# Fitting a nanobody to a Rieske domain

The target, a Rieske domain-containing protein from Chloroflexota, presented a site where greasy side chains lay among acidic groups and exposed backbone. Such a surface poses a mixed problem: a binder gains by shielding the nonpolar parts from water, but pays for any polar group it buries without a partner.

Target sequence: MKNPTNEFELISFEELKRRKVATFEFRSPSFGLHDIAVFWDGTNVYALENACPHLFGALSDGIVRSGEVSCPLHGAMFDLATGKCTDSYTIDTTSYGIEVREGMVWVSAPEESRA

Starting nanobody: EVQLVESGGGLVQPGRSLTLSCAASGFTYEIISMGWYRQAPGKQRELVAAILGEETYYADSVKGRFTISRDNAKNSIYLQMNSLRPEDTALYYCARGLRISPHRSRIVWGQGTQVTVSS

Structure prediction before any mutation:
Amino acid sequence: MKNPTNEFELISFEELKRRKVATFEFRSPSFGLHDIAVFWDGTNVYALENACPHLFGALSDGIVRSGEVSCPLHGAMFDLATGKCTDSYTIDTTSYGIEVREGMVWVSAPEESRA
Amino acid sequence: EVQLVESGGGLVQPGRSLTLSCAASGFTYEIISMGWYRQAPGKQRELVAAILGEETYYADSVKGRFTISRDNAKNSIYLQMNSLRPEDTALYYCARGLRISPHRSRIVWGQGTQVTVSS
């Protein structure tokens, strides 16, 4: 059986390109509510947990530059593709799998280890 | 699994005080930042206050009136709300940032406790 509850349709690609950044909430069976920021940088789409691990600053309000986003509260830098905190200011955050299919942006919730 | 349970909400008159409490149960993940969000009808959820170690953050609308604190022995955080105003009326959510793995974190919310300040 595929994992159909792990993928979520968010927004049209054309609308995301107009906004450049948008936020979405969705629920997965394993982790409940997800609140993500989705970014279009002119070339690629990316998705990260919206709340920075350091004091919950919204990454959707951050500045995107050179494949990274800075948290607006204290400037922690995160790699958009991986969620890694590149300046070691705080711990890494969660990146989400994201892709464009048939003109729509789709996100995959991170899978947990289920034996 | 971490569960967050808020308490302390209620109906109060403007100018009064309330203390919200949030207890966590479940012991599967390291807790990082903790905080309070609120959502009024028709409005987006907003961060009210957060704490990480000794560092705190407050939204401008609540600075000087609200204080976040923690009690690590009880695995709890609190929000002292003084000088309440009608615009503080909202569903208040406890939130915790969790380290899921060395390279992942997640935020978890409770179900919320209602605060209503009658005008």

All structures were predicted, and all changes in binding were computed from them rather than measured. Each variant was made from the best design so far, called the parent. Numbering runs sequentially along each chain instead of following an antibody scheme, and every edit is in the nanobody, whose binding loops are CDR1, CDR2 and CDR3.

## Variant 1: S33E

S33 in CDR1 hydrogen-bonded to the backbone of target P53 and L55 and rested against F56. With glutamate there, predicted binding was weaker. E33 touched target P53 and F56 but made neither hydrogen bond, probably because a long carboxylate could not stand in for a short hydroxyl so close to the backbone.

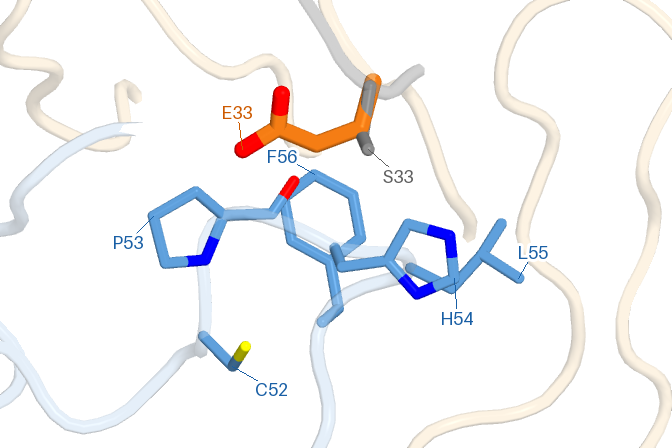
S33E beside target C52, P53, H54, L55 and F56, with the old side chain gray, the new one orange and target residues blue. Dashes in these pictures mark polar contacts in a single prediction; only those that persist from model to model count as bonds in the text.

## Variant 2: Y57D

Y57 in CDR2 leaned on target L73. Replacing it with aspartate left computed binding about the same, and the parent was kept. D57 still reached L73, which suggested that this contact did not require an aromatic ring.

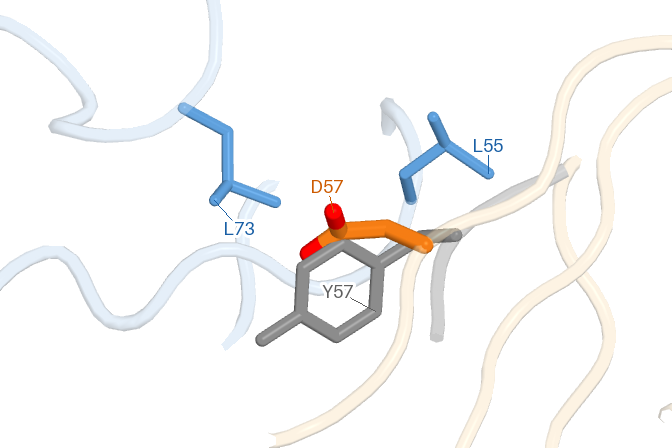
Y57D with target L55 and L73.

## Variant 3: I32V, P102R, H103R, I107Y

In CDR1, I32 touched target I91. In CDR3, P102 grazed target D92, H103 hydrogen-bonded to it, and I107 lay against target F56 while its backbone bonded to E49. The combined edits were computed to be unfavorable.

V32 kept its contact, R102 found no steady partner, R103 formed a salt bridge with target D92, and Y107 met target E49, A51 and F56. These plausible contacts did not explain the decline, and no single edit could be blamed.

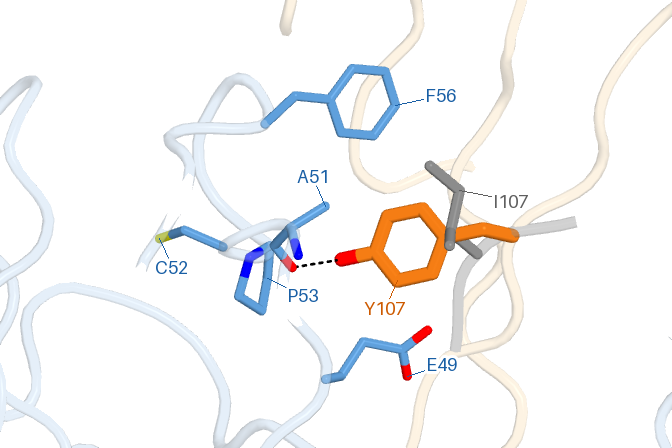
I107Y among target E49, A51, C52, P53 and F56.

## Variant 4: M34F, G35A, I51V, R104A

M34 and G35 in CDR1 brushed target F56, I51 in CDR2 brushed target L55, and R104 in CDR3 formed a salt bridge with target E112. The variant was predicted to bind worse.

The salt bridge disappeared, A35 pressed on target F56, and nanobody S33 lost its hydrogen bonds to the target backbone. The added methyl may have disturbed the fit near S33, although the edits were not tested separately.

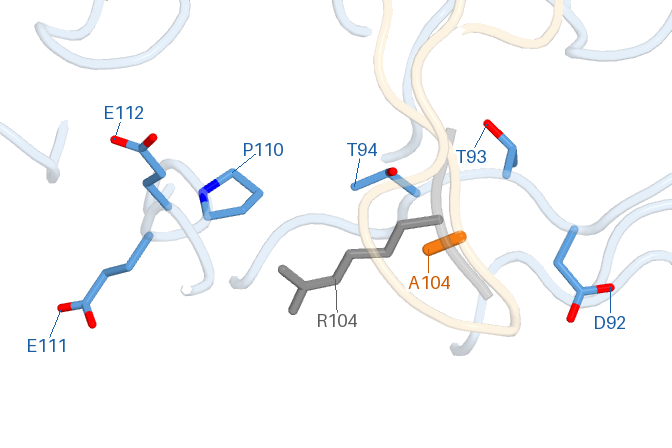
R104A near target D92 to T94 and P110 to E112.

## Variant 5: I100V

I100 in CDR3 had no lasting contact with the target. When it was shortened to valine, computed binding went up, and this variant became the parent.

V100 had no steady partner either, but nanobody H103 gained a backbone-to-backbone hydrogen bond with target D92, while R104 touched target T93 and bonded to T94. The benefit was probably indirect, arising from how the loop settled.

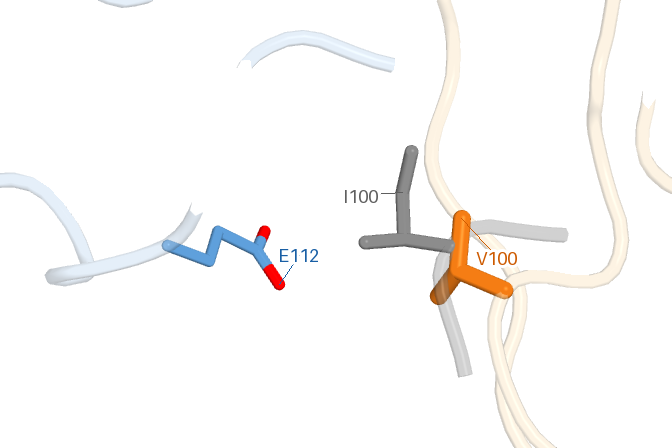
I100V shown with target E112.

## Variant 6: G35L, R96V, R104Y, I107N

G35 and the CDR3 residue R96 only skimmed target F56. R104 lay along target D92 to T94 and paired with E112, while I107 contacted target E49 and F56. The predicted effect was strongly negative.

No reliable binding arrangement emerged, so new contacts could not be assigned. Crowding at position 35 and lost nonpolar packing at 107 were both possible causes.

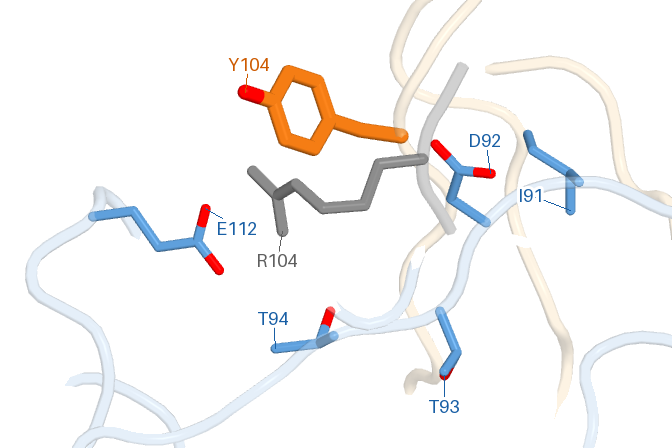
R104Y laid onto the parent's pose, with target I91 to T94 and E112.

## Variant 7: L52E

L52 in CDR2 sat against target H54 and L55. Glutamate made little difference to predicted binding and was not adopted. E52 lost the H54 contact but still touched L55, perhaps because its methylene groups supplied part of leucine's nonpolar surface.

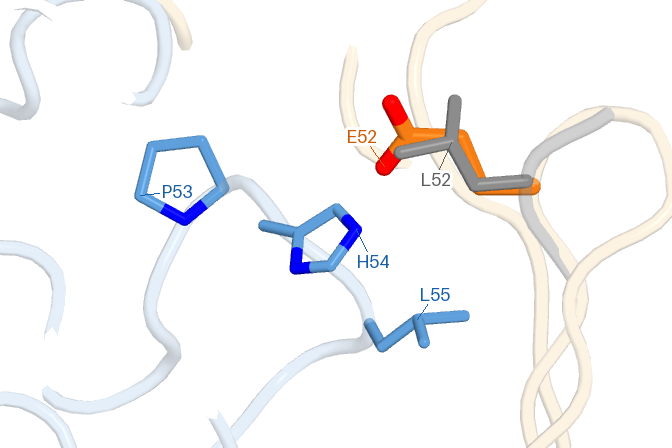
L52E beside target P53, H54 and L55.

## Variant 8: Y57I, R104H, I107N, V108N

Y57 touched target L73, R104 engaged target D92 to T94 and E112, and I107 met target E49 and F56. Its CDR3 neighbor V108 had no steady partner. Predicted binding was far weaker with these edits.

The complex could not be modelled with confidence. I107N had also appeared in variant 6, making it a suspect, but both variants replaced R104 as well.

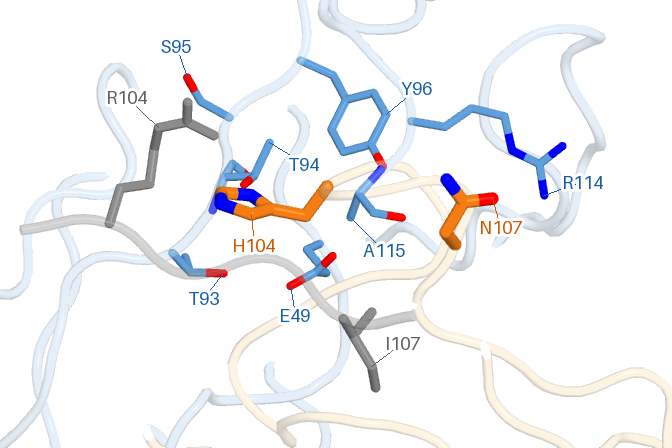
R104H and I107N laid onto the parent's pose, with target E49, T93 to Y96, R114 and A115.

## Variant 9: S33I, G35F, A50I, H103Q

S33 bonded to the backbone of target P53 and L55, G35 grazed target F56, A50 in CDR2 touched target L55, and H103 shared a backbone hydrogen bond with target D92. Computed binding went down sharply.

The nanobody had no dependable placement. Three small residues facing target L55 and F56 had grown at once, so overfilling was a reasonable inference, though individual contributions were unknown.

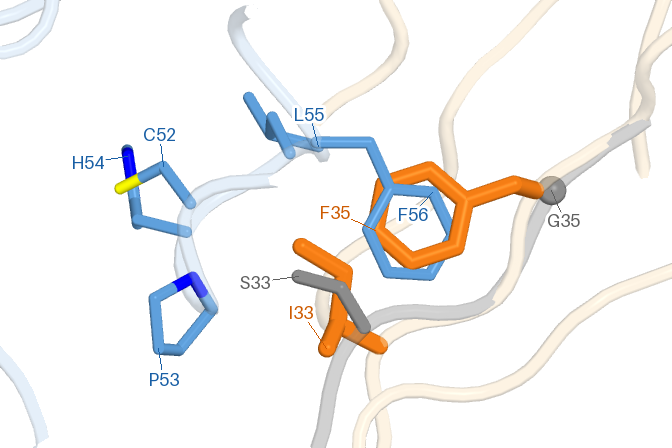
S33I and G35F laid onto the parent's pose, beside target C52 to F56.

## Variant 10: G35Y

G35, which made only glancing contact with target F56, was changed to tyrosine. This edit alone was computed to be highly unfavorable, and no trustworthy complex was obtained.

Glycine probably served by leaving room for the target's phenyl ring. That reading also fitted the declines in the variants carrying alanine, leucine or phenylalanine here.

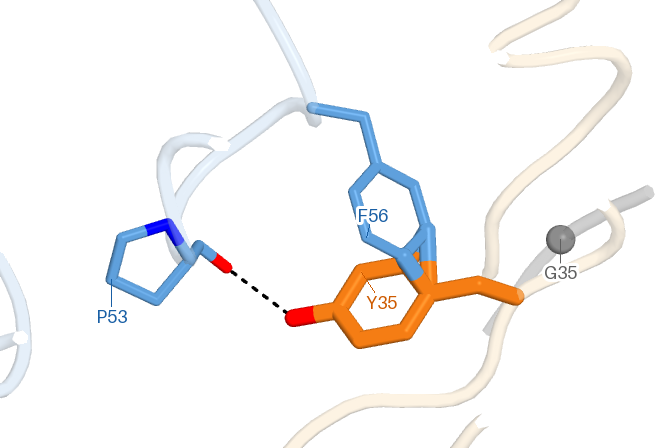
G35Y with target P53 and F56.

## Variant 11: A50T, E55N, Y57F, R104A

In CDR2, A50 touched target L55, E55 hydrogen-bonded to target H54, and Y57 rested on target L73. R104 held target D92 to T94 and E112. The variant was predicted to bind much worse.

Its position on the target was too uncertain to reveal contacts. Added bulk at position 50 or lost polar interactions at 55 and 104 might have been responsible.

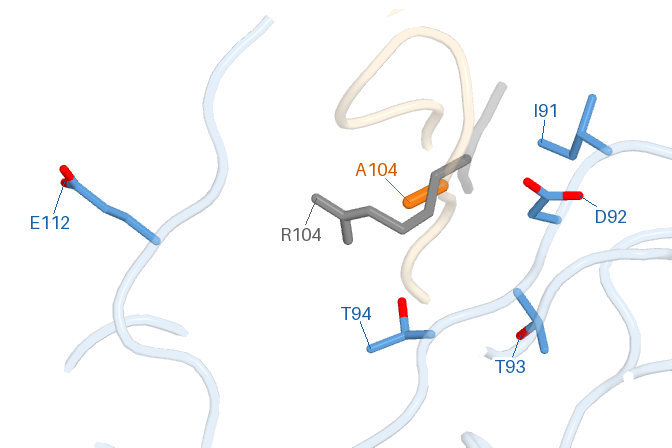
R104A near target I91 to T94 and E112.

## Variant 12: A50L

A50, whose methyl group met target L55, was replaced by leucine. Predicted binding was much weaker, with no convincing pose.

Although leucine suited a greasy neighbor chemically, the space probably accommodated little more than a methyl. The variants containing isoleucine and threonine here were consistent with such a size limit.

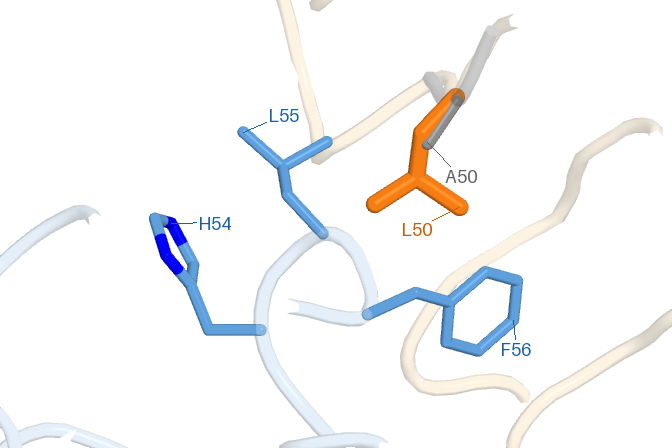
A50L laid onto the parent's pose, with target H54, L55 and F56.

## Variant 13: I107D

I107 nestled against target E49 and F56 and bonded to E49 through its backbone. Aspartate had a large negative predicted effect.

D107 made no steady contact, the nanobody shifted, and its H103 and R104 lost interactions with target D92 to T94. A carboxylate was likely repelled by target E49 and poorly suited to the nonpolar ring of F56.

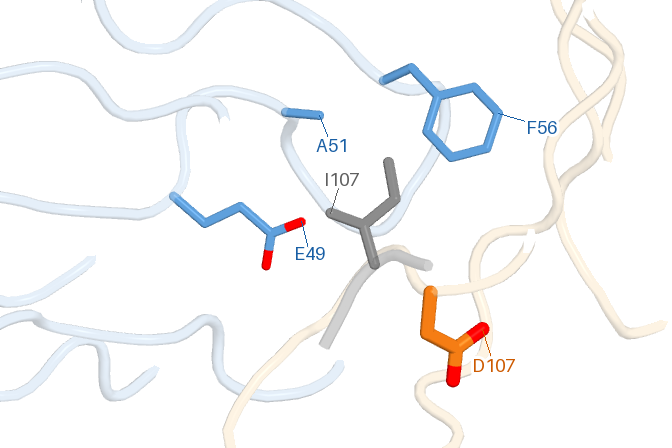
I107D beside target E49, A51 and F56.

## Variant 14: S105H

S105 in CDR3 touched target P53 and I91 and hydrogen-bonded with D92 and T94. Histidine was computed to be favorable, giving a new parent that carried I100V and S105H.

H105 kept the packing and its backbone bond to target T94, gave up the D92 bonds, and added a hydrogen bond to E49 and contact with T93. The larger, polar ring seemed to fill this mixed patch better, even though neighboring R104 lost some contacts.

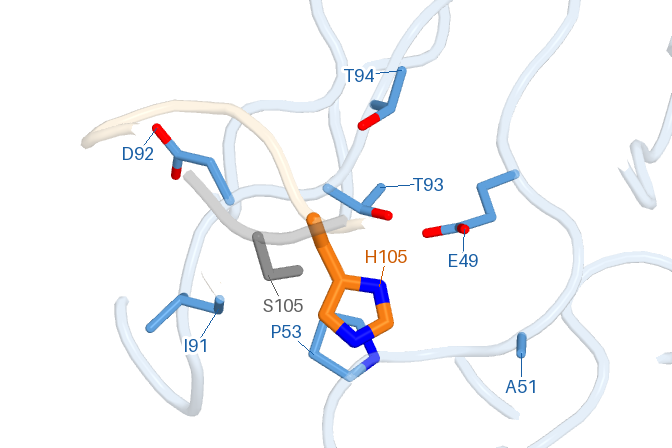
S105H among target E49, A51, P53 and I91 to T94.

## Variant 15: L52E

In the new parent, L52 still lay against target H54 and L55. Glutamate was again computed to be roughly neutral, so leucine stayed. This time E52 hydrogen-bonded to target H54 while touching L55. The bond may only have repaid the cost of lost packing and of drawing a charge out of water.

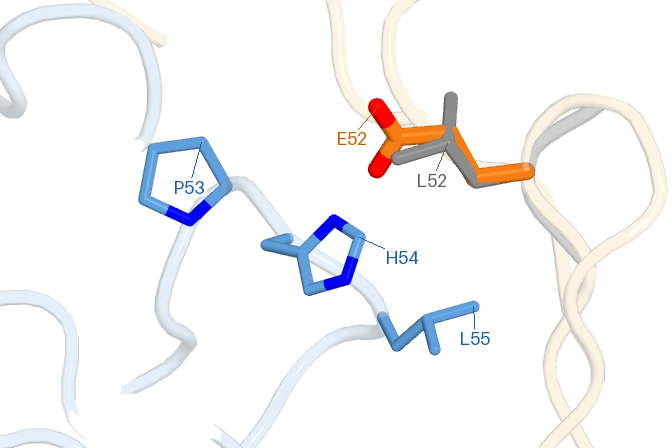
L52E with target P53, H54 and L55.

## Variant 16: V100I, R104P, R106K, I107V

Within CDR3, V100 lacked a steady partner, R104 touched target T94, R106 touched target F31, and I107 met target E49 and F56. The variant was predicted to bind better and became the parent, with the original isoleucine back at position 100.

I100 now reached target F31, and P104 lay along target D92 to T94. K106 contacted target F31 and H34 and bonded to the backbone of L33, while V107 touched target E49. Nanobody H103 gained packing against target F31, T94 and P110, although it and H105 lost their respective bonds to target D92 and E49. Broader packing, perhaps helped by proline's rigidity, seemed to outweigh the losses, but the credit belonged to the set.

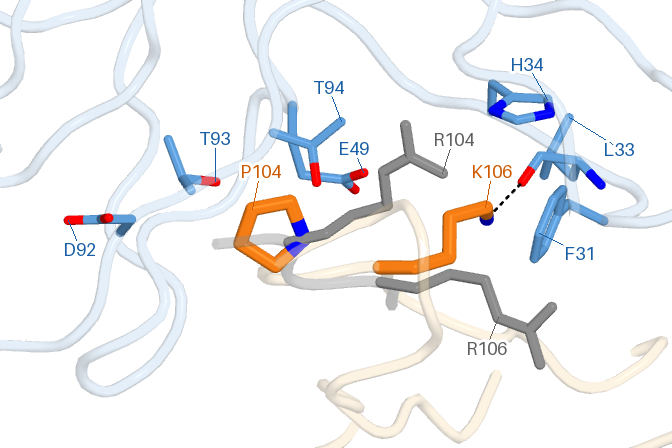
R106K and R104P with target F31, L33, H34, E49 and D92 to T94.

## Variant 17: H105T

H105 rested against target P53 and T93, with its backbone bonded to T94. With threonine, computed binding went down. T105 kept the backbone bond, touched target P53 and I91, and hydrogen-bonded to T93, so the contacts offered no clear explanation. Like serine, threonine may have filled the space less well than histidine.

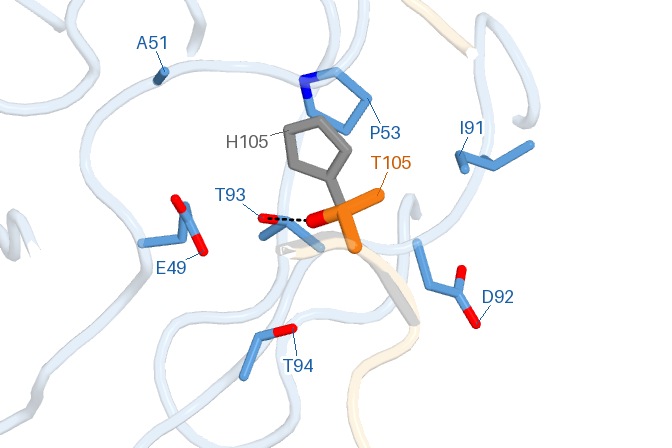
H105T among target E49, A51, P53 and I91 to T94.

## Variant 18: T56S

T56 in CDR2 lay just within reach of target L55. Serine left predicted binding essentially unchanged, and the parent was retained. S56 was equally peripheral, so the missing methyl probably mattered little. A new hydrogen bond between nanobody H103 and target T94 brought no evident gain.

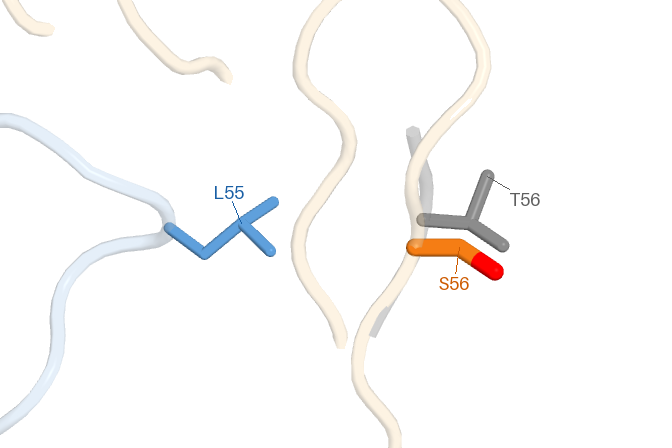
T56S beside target L55.

## What the target asks of a binder

The best design was variant 16, which differed from the start by R104P, S105H, R106K and I107V. Its predicted binding was far stronger than that of the starting nanobody, and its interface was modelled with confidence.

Final sequence: EVQLVESGGGLVQPGRSLTLSCAASGFTYEIISMGWYRQAPGKQRELVAAILGEETYYADSVKGRFTISRDNAKNSIYLQMNSLRPEDTALYYCARGLRISPHPHKVVWGQGTQVTVSS

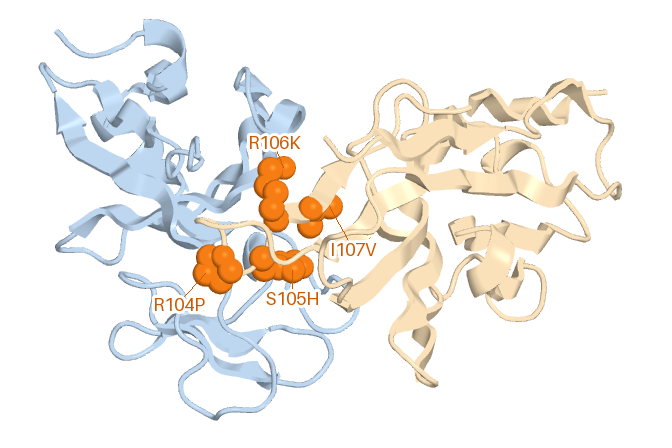
The final complex, with the target pale blue, the nanobody pale orange and side chains that differ from the start as orange spheres.

The predictions favored small residues facing target P53 to F56: serine at nanobody position 33 to bond with the backbone, glycine at 35 and alanine at 50. Around them, framework Y37 and L47 packed against target F56, W109 met target L33, and R45 paired with target E25, although these were never edited. Nanobody positions 52, 56 and 57 tolerated the single edits tried.

All the predicted gains came from edits in CDR3. There the predictions favored histidine over serine or threonine at 105, against target P53 and T93, and the combination of I100, P104, K106 and a compact, nonpolar V107, spanning target F31, E49 and D92 to T94. They argued against bulk at 35 or 50 and against acidic side chains at 33 or 107.